Learning what a DUF413 protein asks of a nanobody, one substitution at a time

The target is a DUF413 domain-containing protein from Shewanella, and the binder is a nanobody, a single antibody domain that grips mainly through three loops called CDR1, CDR2 and CDR3.

Target sequence: MSNLKFRLSASHFYDDANFPRGFNRCGEFTRVQAELLTLYGLNMRALAAGMLLAENEEEQHFINVVNGIEAANTLIEFTWLKYMSLVTTPKRFFSLSGERNLSKQPALMPSSEY
Starting binder sequence: QVQLQESGGGLVQAGGSLRLSCAASGHISSIFFIGWFRQAPGKEREFVGAINLRAGVPSYADSVKDRFTISRDNAKNTVYLEMNNLKPEDTAVYYCAALVSPTLLVRIPENYDYWGQGTQVTVSS

The predicted pose of the binder on its target:
Amino acid sequence: MSNLKFRLSASHFYDDANFPRGFNRCGEFTRVQAELLTLYGLNMRALAAGMLLAENEEEQHFINVVNGIEAANTLIEFTWLKYMSLVTTPKRFFSLSGERNLSKQPALMPSSEY
Amino acid sequence: QVQLQESGGGLVQAGGSLRLSCAASGHISSIFFIGWFRQAPGKEREFVGAINLRAGVPSYADSVKDRFTISRDNAKNTVYLEMNNLKPEDTAVYYCAALVSPTLLVRIPENYDYWGQGTQVTVSS
Repeated sequence: MSNLKFRLSASHFYDDANFPRGFNRCGEFTRVQAELLTLYGLNMRALAAGMLLAENEEEQHFINVVNGIEAANTLIEFTWLKYMSLVTTPKRFFSLSGERNLSKQPALMPSSEY
Repeated sequence: QVQLQESGGGLVQAGGSLRLSCAASGHISSIFFIGWFRQAPGKEREFVGAINLRAGVPSYADSVKDRFTISRDNAKNTVYLEMNNLKPEDTAVYYCAALVSPTLLVRIPENYDYWGQGTQVTVSS
């Protein structure tokens, strides 16, 4: 495993509005994913919003992933994409089934091109 | 639901320019990406480019990235495809499409949830 070059955020990231019990207790993230959000989430958000420039290839790849250009291949990338899908999805009280087009190609499962 | 309407197509000489518009209406706050695709007769639908509506960051297929520009006008809920130095191989029906998920690749037409009806671009030699 290479050293993580993704910059540690200056402070912890929280989202009490969407995750009132924290990331680790919502059932959607592993302990490691919750820790990644807490430690790196401010920089993840800033990079994704275009408010922070990438300083290395790992951060640039993250930007490409969040812009739908490249498939995710790091845990930081998988974690942020999952976070975005959870915070942007309406709460599920609708009676409609959650059918999805099975031919869709998600960014979360990279191809054999590592 | 989201409705998309393309406009701006037409006939143009090789080397010329056109600007296509994609006007969005309905539940537009759900859109993460607007993509542009094109389809020539007898060919598969081809990715042209896309824009992340939240970050304002465009991306392009390699075949067009030095000639085409994608931009947005948030006040009009409209995305533009500015096409310069047009070539006969750019002749196609151009579609805009809306992708409402942040986790899907922009170049895959099956990932898009809403489609416009298309506008014809014809580039004569």

Residues are numbered sequentially along each chain, so binder numbers don't follow an antibody scheme. Every structure and every binding outcome here is computed; none is measured in a laboratory.

The starting binder sits against helical residues of the target, including A49, N67, L81, M84, S85 and T88, and against a loop containing G68, I69 and E70. In CDR1, binder F32 packs against target M84 and T88, while binder F33 packs against target N67. In CDR2, binder N52 hydrogen-bonds to target N67, binder V57 packs on the same residue, and binder S59 rests on target I69. In CDR3, the backbone of binder V106 pairs with the backbone of target G68, and the side chain of binder R107 hydrogen-bonds to the backbone of target I69.

Each variant below is built on the running best, the strongest design predicted so far, and replaces it only if its predicted binding is better. Try to answer each question before reading on.

Q: Binder A55 is in CDR2, where its small methyl side chain packs on target A49. Asparagine is somewhat larger and polar. Does A55→N reduce predicted binding to the target?

A: No, it is predicted to increase it, and the variant becomes the running best. N55 still packs on target A49, and its side chain now also hydrogen-bonds to the backbone of target A48 and to target N67. The likely reason is that a polar side chain can use hydrogen-bonding groups that alanine leaves unanswered.

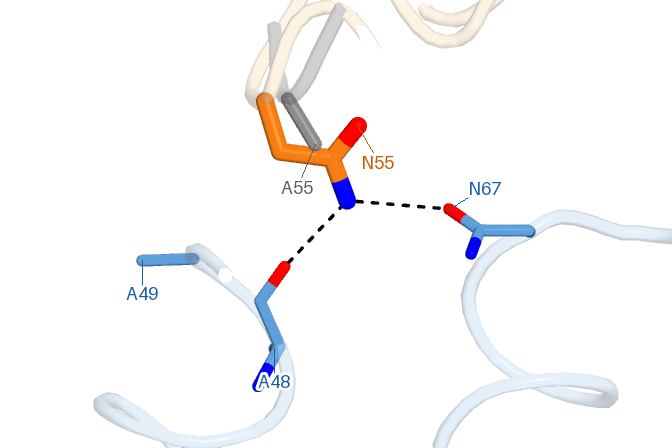
A55→N in close-up, with the old side chain gray, the new one orange and target residues A48, A49 and N67 blue. Dashes in these pictures mark polar contacts in a single prediction; the discussion ignores those that don't recur across predictions.

Q: Binder V106, in CDR3, packs on target G68 and shares a backbone-to-backbone hydrogen bond with it. Alanine keeps the backbone but trims the side chain. Would it be possible for you to tell me how predicted binding shifts, if at all, with the V106→A variant of this binder?

A: It shifts downward, and by a large margin, so the running best stays. A106 keeps both the packing and the backbone hydrogen bond, and binder F33 even gains contact with target G68. The listed contacts therefore don't explain the drop. One inference is that alanine, being smaller, fills the space beside G68 less well than valine.

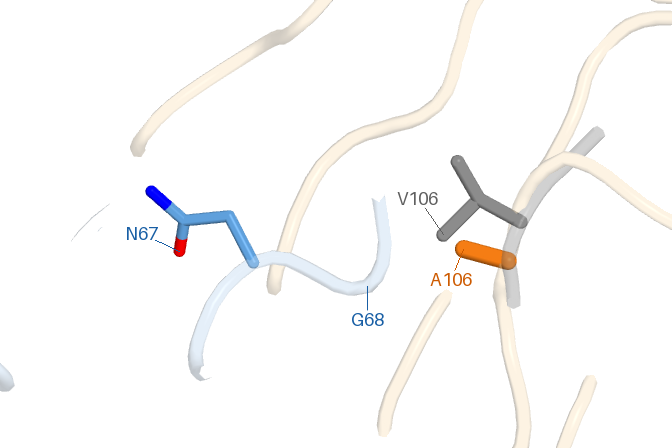
V106→A in close-up, with target residues N67 and G68.

Q: Binder L104 is in CDR3, and its greasy side chain packs on target K104 and P106. Glycine has no side chain beyond a hydrogen. Does the L104→G variant still hold onto the target as well as before, as far as the prediction goes?

A: No, it is predicted to hold on far less well, and the running best is unchanged. The model can't place this variant reliably, so no new contacts can be read. The loss probably reflects the missing hydrophobic side chain, and perhaps the extra flexibility that glycine gives a loop.

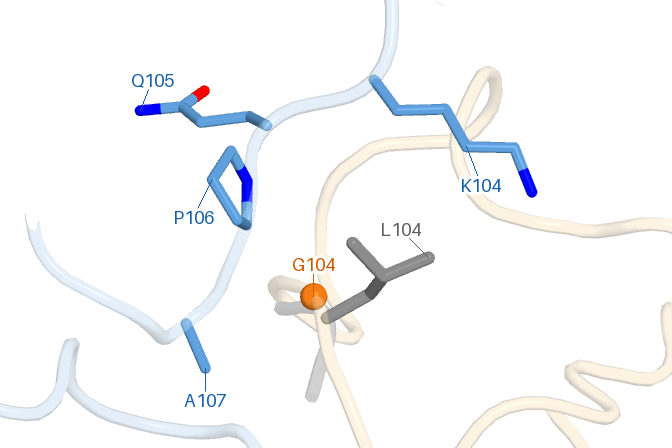
L104→G laid onto the earlier design's pose, with target residues K104, Q105, P106 and A107.

Q: Binder R54, in CDR2, makes only slight contact with target M84 and T88. Phenylalanine swaps a long, charged side chain for a flat, hydrophobic ring. Is R54→F an upgrade over the running best for predicted binding?

A: No, it's predicted to be a downgrade, though not among the large ones, and the running best remains. F54 packs on target M84, and the side chain of binder N52 gains a hydrogen bond to the backbone of target V66, while binder T103 loses its packing on target L108. These contacts don't clearly account for the result. Arginine's charge or flexibility may simply suit this spot better than a ring.

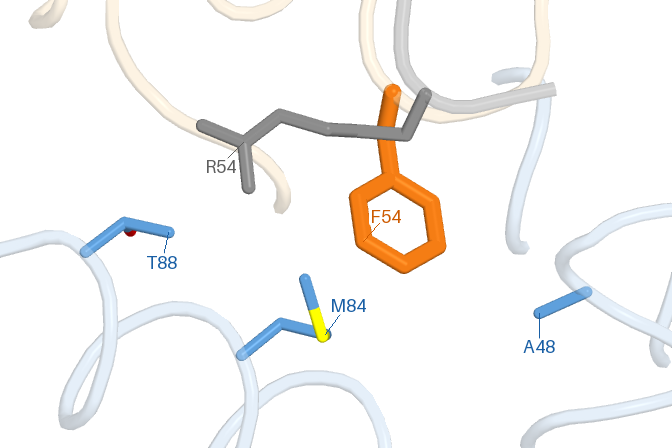
R54→F in close-up, with target residues A48, M84 and T88.

Q: Back to binder V106, which packs on target G68 and pairs with it backbone to backbone. This time the replacement is tyrosine, much bulkier than valine and carrying a hydroxyl. I'd be very thankful if you could tell me whether the V106→Y variant loses or gains predicted affinity relative to the running best.

A: It is predicted to lose a great deal of affinity, and the running best stands. The model gives no placement firm enough to show what Y106 touches. A plausible reading is that the large ring doesn't fit where valine does. Together with the alanine variant, this suggests that size matters here in both directions.

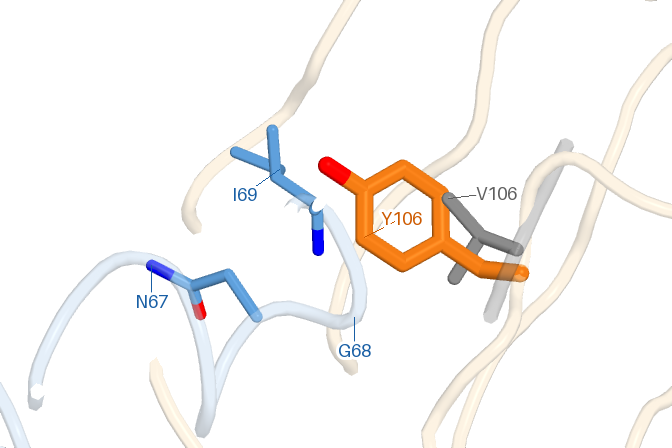
V106→Y laid onto the earlier design's pose, with target residues N67, G68 and I69.

Q: Binder T103, in CDR3, packs on target L81 and L108, and its backbone hydrogen-bonds to the backbone of target A107. Proline's ring locks part of its own backbone. Does T103→P reduce predicted binding?

A: Yes, it is predicted to reduce it severely, so the running best carries on unchanged. The variant's pose is too uncertain to read contacts from. Proline's rigidity is a likely culprit, since it limits the shapes this loop can take.

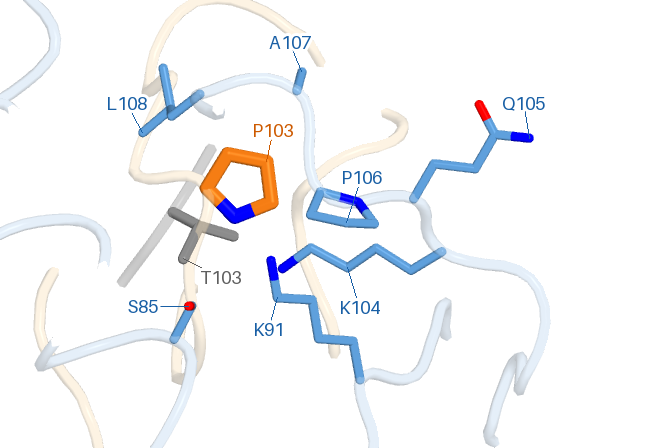
T103→P in close-up, with target residues S85, K91, K104, Q105, P106, A107 and L108.

Q: Binder N55, the asparagine now in CDR2, packs on target A49 and hydrogen-bonds to target N67 and to the backbone of target A48. Isoleucine is hydrophobic and can't form side-chain hydrogen bonds. Would it be possible for you to tell me how predicted binding shifts, if at all, with the N55→I variant?

A: It shifts sharply downward, and the running best keeps N55. I55 still packs on target A49, but both hydrogen bonds are gone. The inference is that polarity, more than greasy bulk, is what helps at this position, in line with the earlier change from alanine.

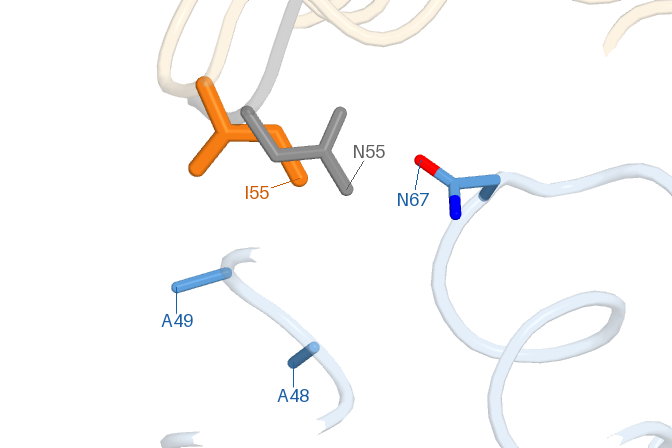
N55→I in close-up, with target residues A48, A49 and N67.

Q: Binder T103 comes up again, with its packing on target L81 and L108 and its backbone hydrogen bond to target A107. Glycine removes the side chain and loosens the loop. Does the T103→G variant still hold onto the target as well as before, according to the prediction?

A: Yes, and it is predicted to do even better, so this variant becomes the running best. The pose shifts. G103 makes only faint contact with target L81, and the A107 hydrogen bond is gone, yet the side chain of binder N52 gains a hydrogen bond to the backbone of target V66. Glycine's small size and flexibility may let the binder settle into this altered pose.

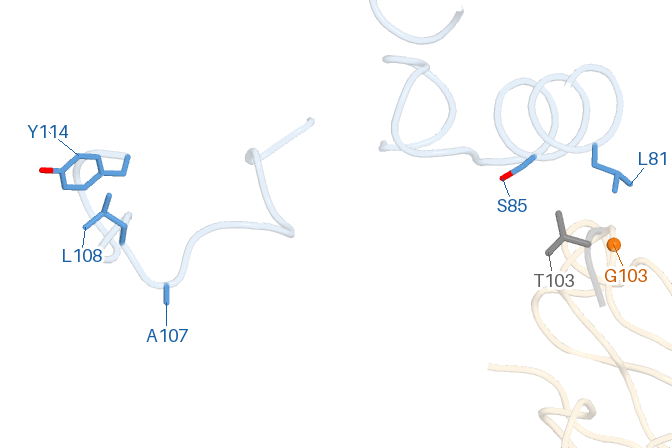
T103→G in close-up, with target residues L81, S85, A107, L108 and Y114.

Q: Binder F33, in CDR1, packs its aromatic ring on target N67 and G68. Aspartate is smaller and negatively charged. Is F33→D an upgrade over the running best for predicted binding?

A: No, it's predicted to be a steep downgrade, and the running best is kept. No trustworthy pose emerges, so the fate of the contacts is unknown. Most likely, a short charged group can't replace the broad packing surface of the ring.

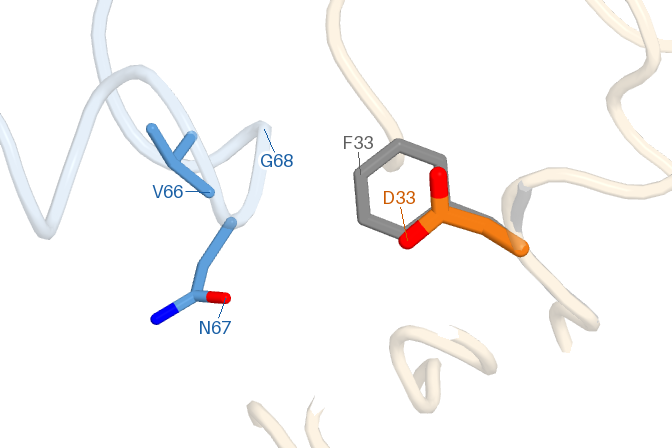
F33→D laid onto the earlier design's pose, with target residues V66, N67 and G68.

Q: Binder L105, in CDR3, packs on target E70. Proline is also nonpolar, but more compact and rigid. I'd be very thankful if you could tell me whether the L105→P variant loses or gains predicted affinity relative to the running best.

A: It is predicted to lose affinity heavily, leaving the running best in place. The pose shifts, and P105 packs on target A71 instead of E70. Contacts elsewhere go too: binder F32 with target T88, binder N55 with target A49, and binder P102 with target S85. A stiffer backbone at this point may disturb how the whole binder sits.

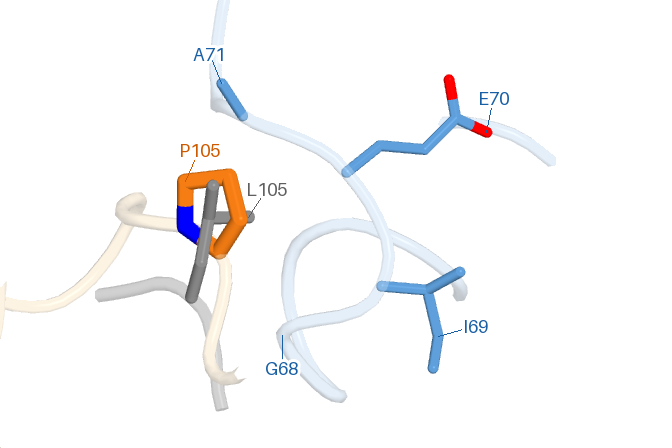
L105→P in close-up, with target residues G68, I69, E70 and A71.

Q: Binder F32, in CDR1, packs on target M84 and T88. Leucine is hydrophobic too, but has no aromatic ring. Does F32→L reduce predicted binding?

A: Yes, it is predicted to reduce it greatly, and F32 stays in the running best. The binder adopts a different pose in which L32 has no lasting contact with the target. Hydrophobic character alone seems not to be enough here; the larger, flat aromatic ring probably matters.

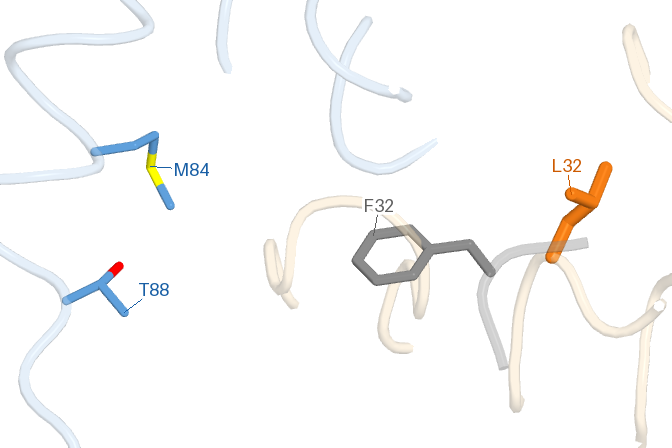
F32→L in close-up, with target residues M84 and T88.

Q: Binder P102, in CDR3, packs on target S85. Arginine is long, flexible and positively charged. Would it be possible for you to tell me how predicted binding shifts, if at all, with the P102→R variant?

A: It shifts downward by a wide margin, so the running best is not replaced. The predicted placement is too unsure to assign contacts to R102. A long charged chain probably suits this spot less well than a compact, nonpolar ring.

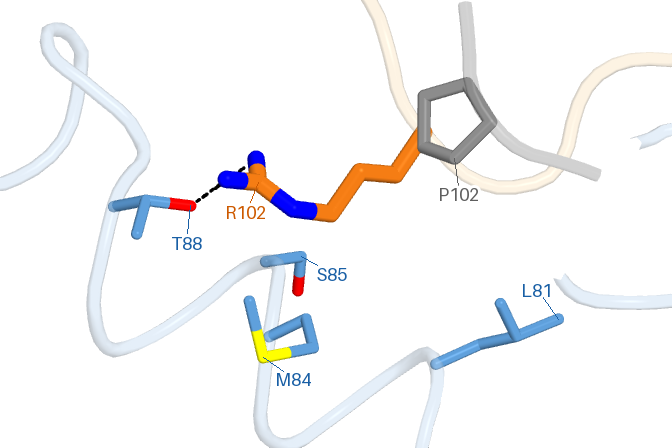
P102→R in close-up, with target residues L81, M84, S85 and T88.

Q: Binder G103, the glycine now in CDR3, only grazes target L81. Aspartate adds a short side chain with a negative charge. Does the G103→D variant still hold onto the target as well as before, in the prediction?

A: No, it is predicted to hold on much less well, and the running best retains G103. Again the model offers no dependable pose. Placing a charge near hydrophobic L81 is a likely problem, as is the loss of glycine's flexibility.

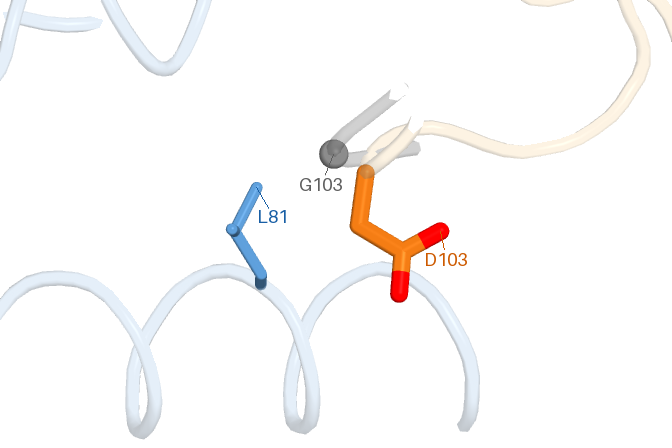
G103→D laid onto the earlier design's pose, with target residue L81.

Q: Binder F32 returns, its ring packed on target M84 and T88. Arginine offers length and a positive charge in place of the ring. Is F32→R an upgrade over the running best for predicted binding?

A: No, it's predicted to be a major downgrade, and the running best is untouched. The variant's position can't be modelled with confidence. A charged chain is probably a poor stand-in for an aromatic ring beside hydrophobic M84, and the leucine variant likewise suggests that the ring is important.

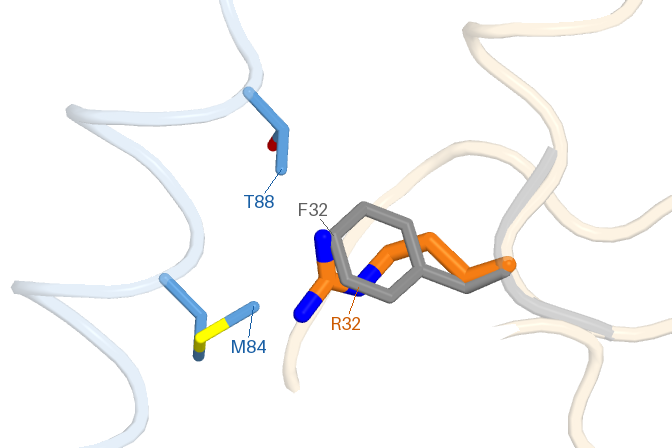
F32→R laid onto the earlier design's pose, with target residues M84 and T88.

Q: Binder N52, in CDR2, uses its side chain to hydrogen-bond to target N67 and to the backbone of target V66. Tyrosine can also hydrogen-bond, but it is far larger. I'd be very thankful if you could tell me whether the N52→Y variant loses or gains predicted affinity relative to the running best.

A: It is predicted to lose affinity by a large amount, and N52 remains in the running best. There is no reliable pose to show whether either hydrogen bond survives. The inference is that tyrosine's bulk doesn't fit where the compact asparagine does.

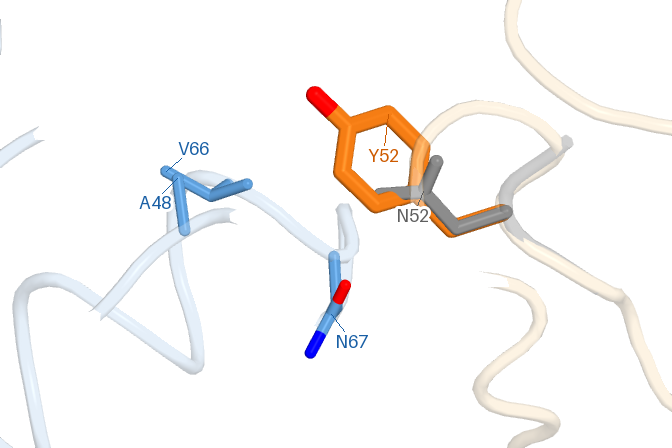
N52→Y laid onto the earlier design's pose, with target residues A48, V66 and N67.

Q: Binder G103 still only grazes target L81. Leucine would put a sizeable hydrophobic side chain near that hydrophobic neighbor. Does G103→L reduce predicted binding?

A: Yes, it is predicted to reduce it drastically, so the running best keeps its glycine. This happens even though L103 packs on target L81, S85 and L108 and regains a backbone hydrogen bond with target A107. The pose shifts: binder L104 and L105 gain contacts with target K104, P106 and A107, while binder F32 loses target M84, N52 loses its hydrogen bond to the V66 backbone, and P102 loses target S85. Leucine's bulk probably favors a pose that gives up better-placed contacts.

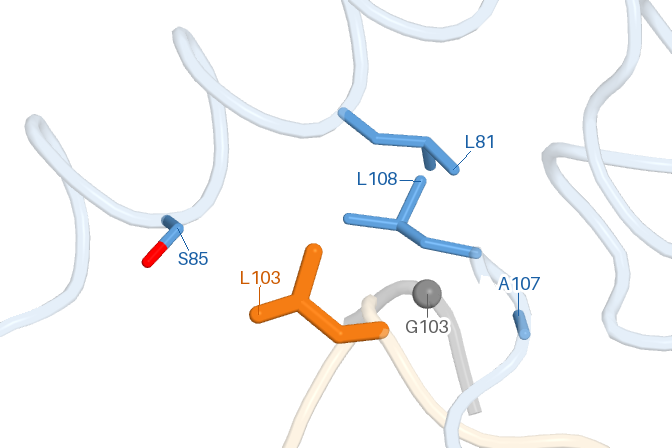
G103→L with the old binder laid onto the new pose, and target residues L81, S85, A107 and L108.

Q: Binder R54, in CDR2, now packs on target T88. Tyrosine is aromatic like phenylalanine, but adds a hydroxyl. Would it be possible for you to tell me how predicted binding shifts, if at all, with the R54→Y variant?

A: It shifts downward, clearly but not drastically, and the running best holds its place. Y54 packs on target A48 and M84 instead of T88. The contacts don't explain why this should be worse, but neither aromatic ring tried here improves on arginine, whose charge or flexibility may be useful.

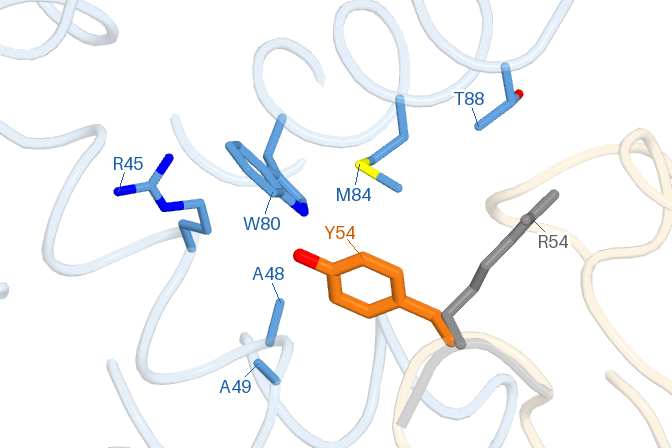
R54→Y in close-up, with target residues R45, A48, A49, W80, M84 and T88.

The overall best is therefore the design carrying A55→N/T103→G. Its predicted binding is far better than that of the starting binder, and its modelled interface is confident.

Final binder sequence: QVQLQESGGGLVQAGGSLRLSCAASGHISSIFFIGWFRQAPGKEREFVGAINLRNGVPSYADSVKDRFTISRDNAKNTVYLEMNNLKPEDTAVYYCAALVSPGLLVRIPENYDYWGQGTQVTVSS

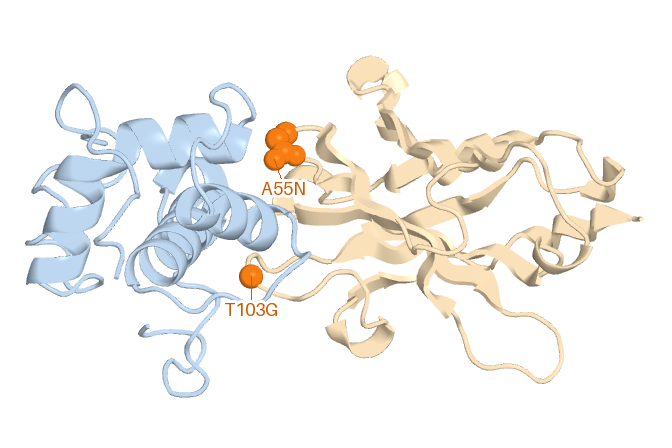
The whole final complex, with the target pale blue, the binder pale orange and the side chains that differ from the start as orange spheres.

What does this target want from a binder? In CDR1, the predictions favor an aromatic ring at F32, against target M84 and T88, since neither leucine nor arginine replaces it. They also favor phenylalanine over aspartate at F33, against target N67 and G68.

In CDR2, they favor compact, polar asparagines at positions 52 and 55, which hydrogen-bond to target N67 and to the backbones of V66 and A48. Tyrosine at 52 and isoleucine at 55 are both predicted to be costly. Arginine at 54 is preferred over phenylalanine or tyrosine, for reasons the contacts leave open.

In CDR3, valine at 106 looks like the right size beside target G68, with alanine and tyrosine both far worse. Glycine is favored at 103, where proline, aspartate and leucine all fail in the predictions and threonine is less good. P102 is preferred over arginine, and L105 over proline. L104 is preferred over glycine, though that comparison predates G103 and might differ now.

The things to avoid, then, are charge in place of the CDR1 rings, bulk at positions 52 and 103, and proline at 103 or 105. The G103→L variant adds a broader caution: extra contacts at one residue don't guarantee better predicted binding if the pose gives up good contacts elsewhere.